Designing a minibinder against MraZ

The target was the transcriptional regulator MraZ from Alphaproteobacteria.

Target sequence: MDQVIFSGHALNGIDGKNRLSIPAEFRETIVRRSNDRQVFIGPATGLDCLVAYDSTHRAEIRARLAAKGHDDDTADGALQSIFRFGGVLPFSFDDAGRIVLSAGMKDLADITTHVWFIAGGDWFQMWNPYRFLEIPGVEPRLLRILRREMAAKGLPEIEPPRDAGEGVAS

Starting binder: MTKEDEKLSLKIAKILLQRVENFQMASNNAGGVDEEEVKEMLAMAAQVKNPKIRGALQFVIKLSKETLSDAAKFRRELAQ

Here is the predicted structure of the unmutated complex.
């Protein structure tokens, strides 16, 4: 059975209204897999990014979790369940392919002005590009592509301070 | 984690999941966010004794409210 999968990457900016374009190839994949314009986005387990997927994959994940059950004896297991069930939320994209990325979702992955999209087959990830550059062991050619796309968008090589001035009244 | 903390967490999780399901049905986006349900979840979260669990619950409740509110507003703009 040939299942359409997510493939490729893109670097897209967030505008002044918190609108973010989902890559066209990813949108085509969502429509082909699920026949809707919905993407579910939430924190990735064990990573400093967001994970995103279509409605069909969400249903598969829910079925898998229902069959497996979770160990509710530990605080860490409970925290993972809270974020997995409460932190994965629906977004709809418009005809131009844009979603409104909530401030809370941006905070979860330390996203500020741009999102690096990278596909993982049945899902894709959304990264602060500076956090992606810090991941140990990423294919060097992929990092060169990201740096080139960042330069084309006018992004500095070093992330500007963003926690400067918090808690300081000047 | 106490059995009462576990019970409260499960109740909140069920409500959060139901809110997503209701929003996905599209017909409910015109009504927006159910403010009474959010207040109920926050009141339950406040009773949780484990501070890490309480904080995580409060965060995801607010995240759900904010995200679904933004999504509903966006759908109304598209309907214009």

Nothing was assayed, so all structures and all effects on binding are a model's predictions.

1. The binder mutation A71Q was predicted to improve binding greatly. Alanine, in helix 3, had only grazed target P90. Glutamine lay against target F91 and hydrogen-bonded to the backbone of S92 and V100, suggesting that its longer, polar side chain could satisfy exposed strand edges. This variant became the running best.

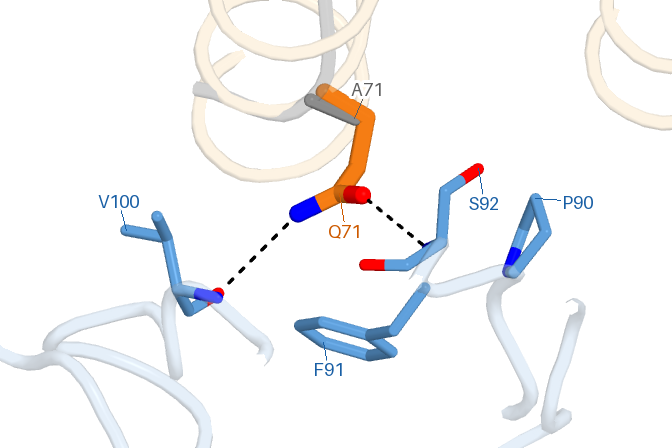
A71Q near target P90, F91, S92 and V100, with the old side chain in gray, the new in orange and target residues in blue. In every panel, a dashed line is a polar contact in that particular model; the description keeps to bonds found in a majority of the models.

2. L78K, in helix 3, left predicted binding essentially unchanged. Leucine had rested against target D94, whereas lysine sat near the like charge of target R37, and binder E77 lost its salt bridge to target R19. These changes apparently mattered little, and the mutation was not kept.

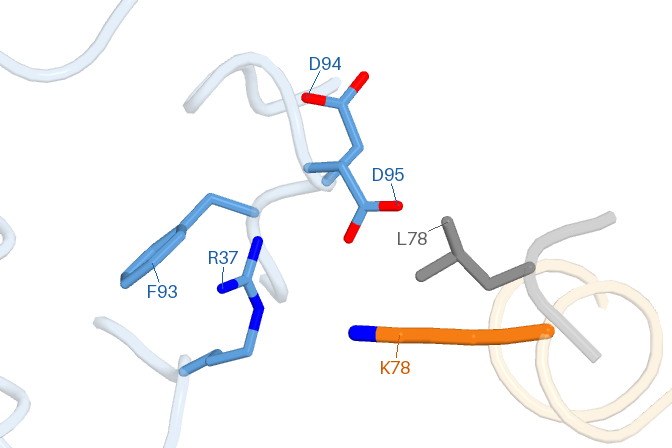
L78K near target R37, F93, D94 and D95.

3. Together, M25Q and L63Y were expected to enhance affinity substantially. In helix 1, glutamine hydrogen-bonded to target Q38, where methionine had made no lasting contact. In helix 3, tyrosine retained leucine's contacts with target L89, G104 and M105 and also reached L108. The binder shifted, bringing its L10 against target D73 and T74. This variant alone could not apportion the credit; both mutations entered the running best.

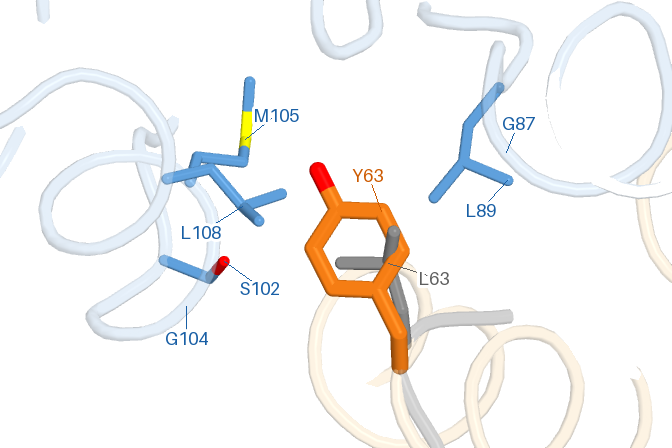
L63Y near target L89, G104, M105 and L108.

4. The reversion Q25M was predicted to impair binding severely. The hydrogen bond to target Q38 disappeared and the binder moved again. Because Y63 stayed in place, this variant isolated the value of Q25, whose amide probably helped fix the binder's orientation. Q25 was retained.

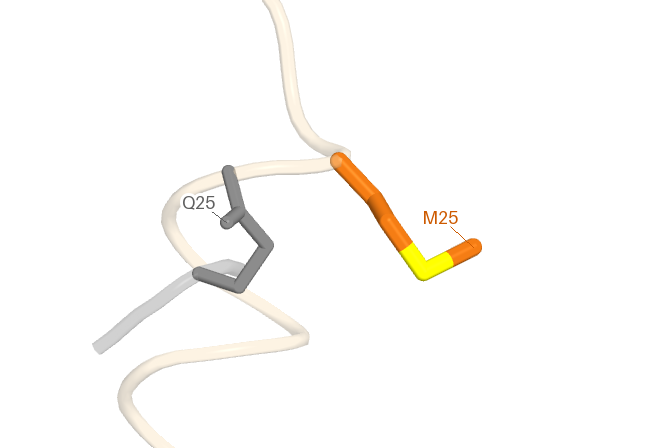
Q25M, with the old binder laid onto the new pose and no target residue close enough to draw.

5. A large loss of affinity was expected from K14I with L17P, both in helix 1. Isoleucine lost lysine's slight contact with target D72. Leucine had covered target S81 and I82, but proline only brushed I82. Proline lacks a backbone NH and may have distorted the helix, although the two effects were not separated. Neither was kept.

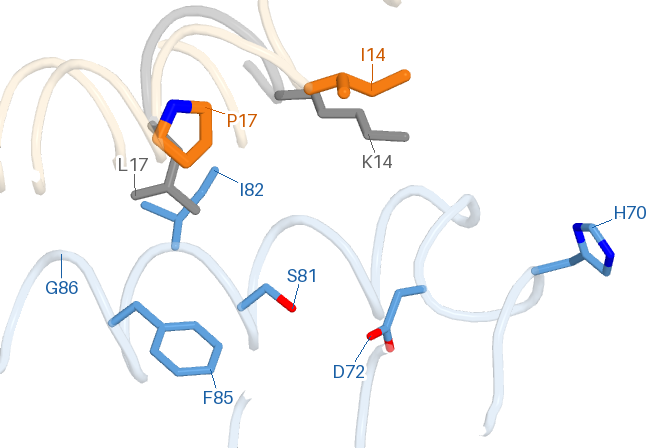
L17P and K14I near target D72, S81, I82 and F85.

6. E21F, in helix 1, was predicted to impair binding and was dropped. Glutamate had formed salt bridges with target R58 and R62 while touching F85. Phenylalanine still met R62 and F85, but its neutral ring evidently could not make up for the lost charge pairing.

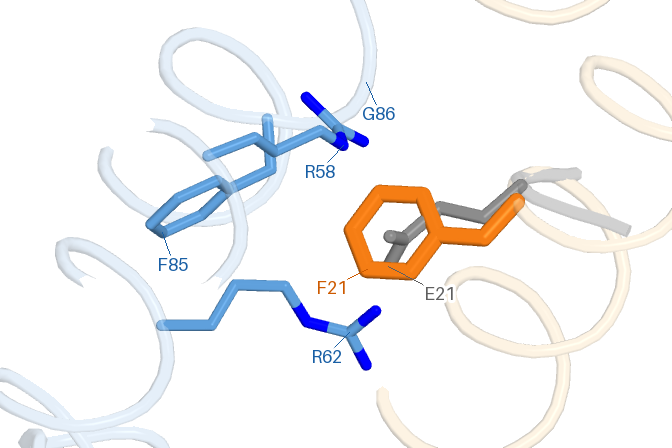
E21F near target R58, R62 and F85.

7. Combining Q24F and Y63Q was expected to reduce affinity sharply. Phenylalanine, in helix 1, stayed against target L89 and P90 but lost glutamine's hydrogen bond to the G86 backbone. Q63 touched only target G104, giving up tyrosine's contacts with the hydrophobic L89, M105 and L108. Binder Q25 and N28 also lost their bonds to target Q38. Either mutation could have been responsible, and both were discarded.

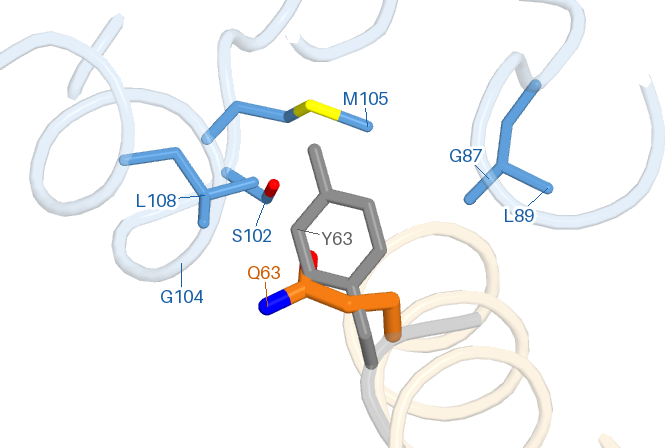
Y63Q near target L89, G104, M105 and L108.

8. On its own, Q24L was predicted to impair binding. Leucine contacted target G86, L89 and P90 but, like phenylalanine, could not hydrogen-bond to the G86 backbone. Binder N28 also lost its bond to the backbone of target S92. Nonpolar contact seemed insufficient here, and Q24 stayed.

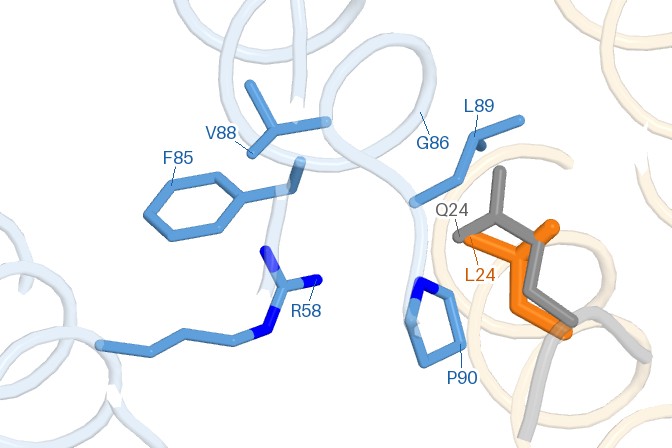
Q24L near target G86, L89 and P90.

9. K14L with L57F made no appreciable difference to expected affinity. L14 gave up a marginal contact with target D72, while F57, in helix 3, met target I82 just as leucine had. The similar contacts fitted the similar outcome, and the running best stood.

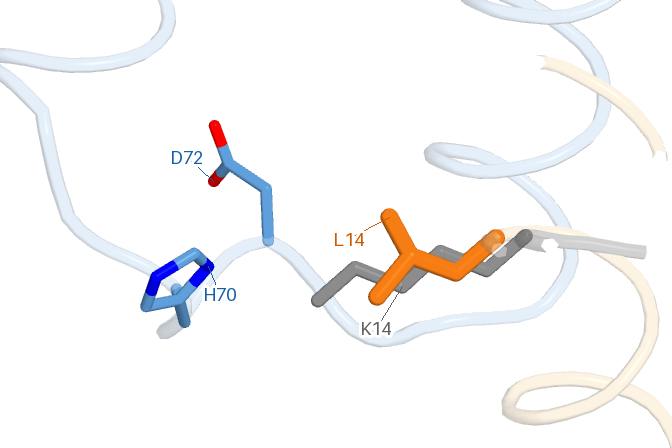
K14L near target H70 and D72.

10. N28P, in helix 1, was predicted to impair binding greatly. Asparagine had hydrogen-bonded to target Q38 and to both the side chain and backbone of S92, while lying against P90 and F91. Proline maintained none of this, and the binder shifted. Both the lost bonds and helix strain were plausible causes. N28 was retained.

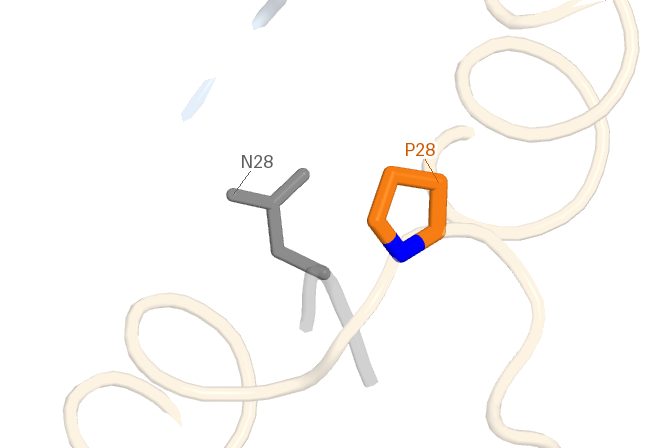
N28P, with the old binder laid onto the new pose and no target residue near enough to show.

11. Predicted binding was about the same with V60F, in helix 3. Phenylalanine added target F83 and G87 to valine's contacts with I82 and G86, but binder A56 lost contact with F83. The site appeared to tolerate bulk without rewarding it, so valine stayed.

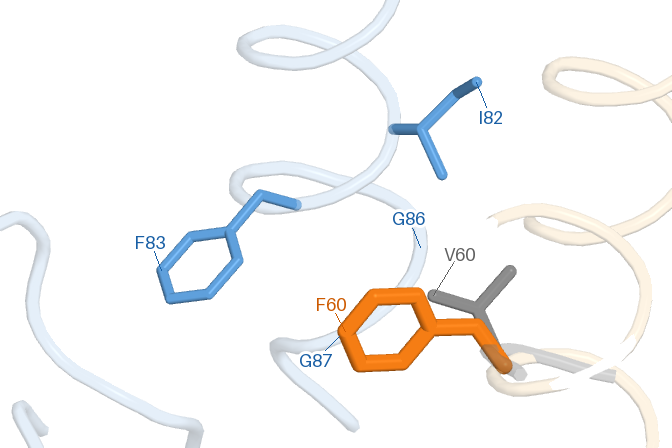
V60F near target I82, F83, G86 and G87.

12. The pair L57F and L78V was expected to enhance affinity. F57 again replaced leucine against target I82. The shorter V78 only skimmed target D94 and R98, where leucine had leaned on D94, and binder V60 lost contact with target I82. These contacts did not explain the gain, and neither mutation was tested alone. Both joined the running best.

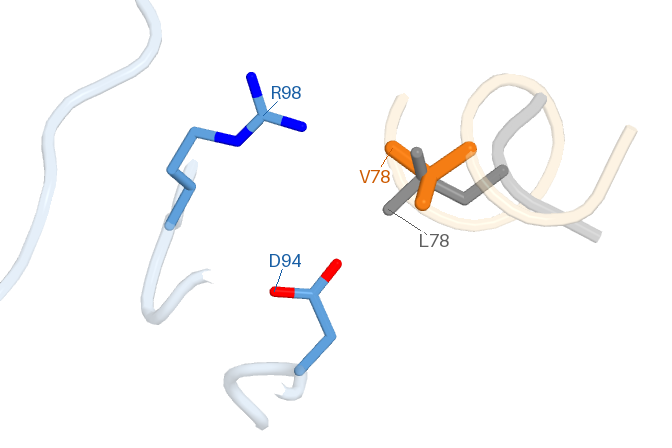
L78V near target D94 and R98.

13. F57P with F74Y, both in helix 3, was predicted to impair binding severely. Proline still touched target I82 but may have bent the helix. Tyrosine hydrogen-bonded to target N18 and stayed against V100, yet lost phenylalanine's contacts with R19, R98 and I99. Binder T67 also lost its hydrogen bond to target S102. The cause could not be narrowed to one mutation, and neither was kept.

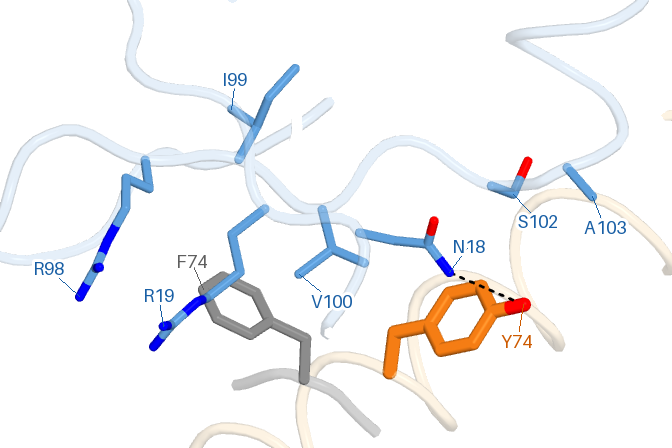
F74Y near target N18, R19, R98, I99 and V100.

14. Affinity was expected to fall steeply with K14L and V60S. In the running best, K14 now formed a salt bridge with target D73, which leucine could not make. Serine hydrogen-bonded to the backbone of target G86 but lost valine's contact with F83. Since K14L had been tolerated in variant 9, lost hydrophobic contact at position 60 was a plausible cause, though K14 might have become more important since then. Both mutations were dropped.

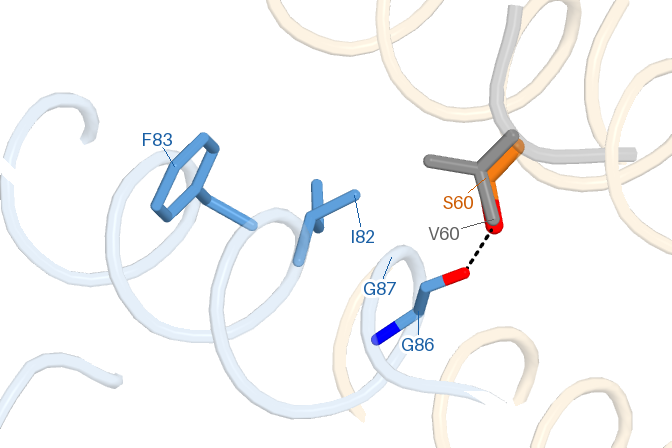
V60S near target I82, F83, G86 and G87.

15. S64L, in helix 3, was predicted to impair binding markedly. Serine had just reached target G86 and L89. Leucine made fuller contact with L89, but binder Q25 and N28 lost their hydrogen bonds to target Q38. The extra bulk probably pushed helix 1 out of position, and S64 stayed.

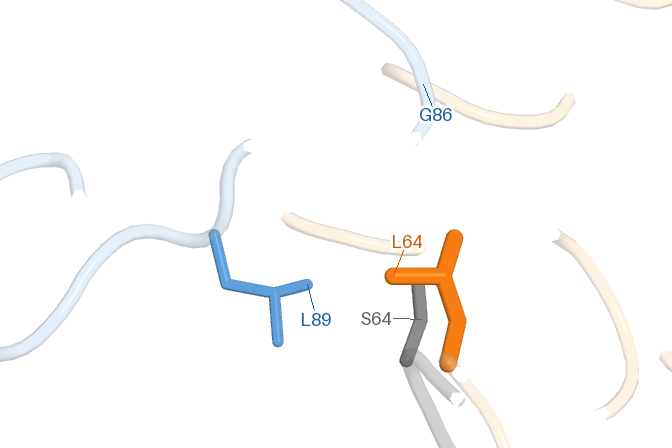
S64L near target G86 and L89.

16. K14L with Q25W was expected to reduce affinity greatly. Leucine again gave up the salt bridge to target D73. Tryptophan lay against target Q38 and F40 without glutamine's hydrogen bond, and binder N28 lost its bonds to Q38 and the S92 backbone. This agreed with variant 4 in suggesting a need for Q25, although K14L may have contributed. Neither was kept.

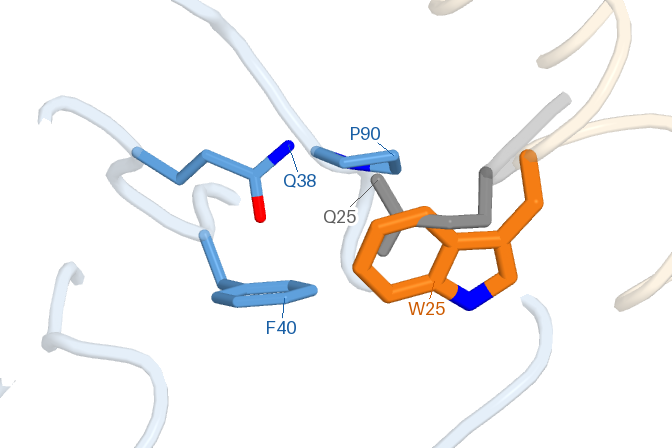
Q25W near target Q38, F40 and P90.

Variant 12 was the best overall, carrying M25Q, L57F, L63Y, A71Q and L78V. It was predicted to bind far better than the starting design, with a confidently modelled interface.

Final binder: MTKEDEKLSLKIAKILLQRVENFQQASNNAGGVDEEEVKEMLAMAAQVKNPKIRGAFQFVIKYSKETLSDQAKFRREVAQ

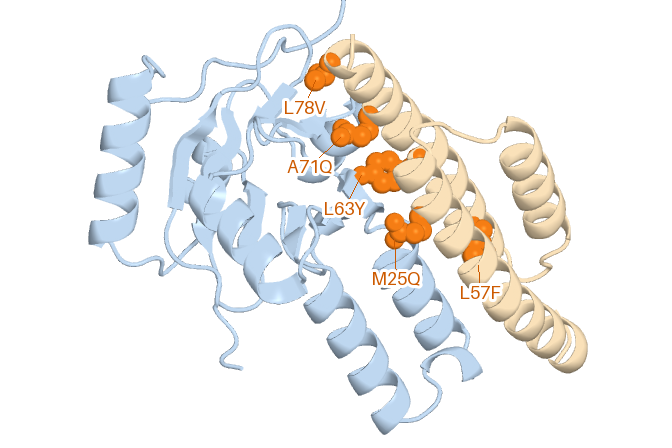
The final complex, with the target in pale blue, the binder in pale orange and side chains that differ from the start as orange spheres.

On helix 1, the predictions favored polar side chains with specific partners: acidic E21 for target R58 and R62, Q24 for the G86 backbone, Q25 for Q38, and N28 for Q38 and S92. On helix 3, they favored Q71, an amide able to reach the backbone of target S92 and V100, and a small residue at position 64.

The favored design also covered hydrophobic surface, though these positions were less cleanly tested. Binder L17, F57 and V60 lay along the target helix bearing I82 and F83, Y63 met target L89, M105 and L108, and F74 met target I99 and V100. The predictions argued against proline in the contacting helices, bulk at position 64, and trading the polar partnerships of helix 1 for nonpolar contact.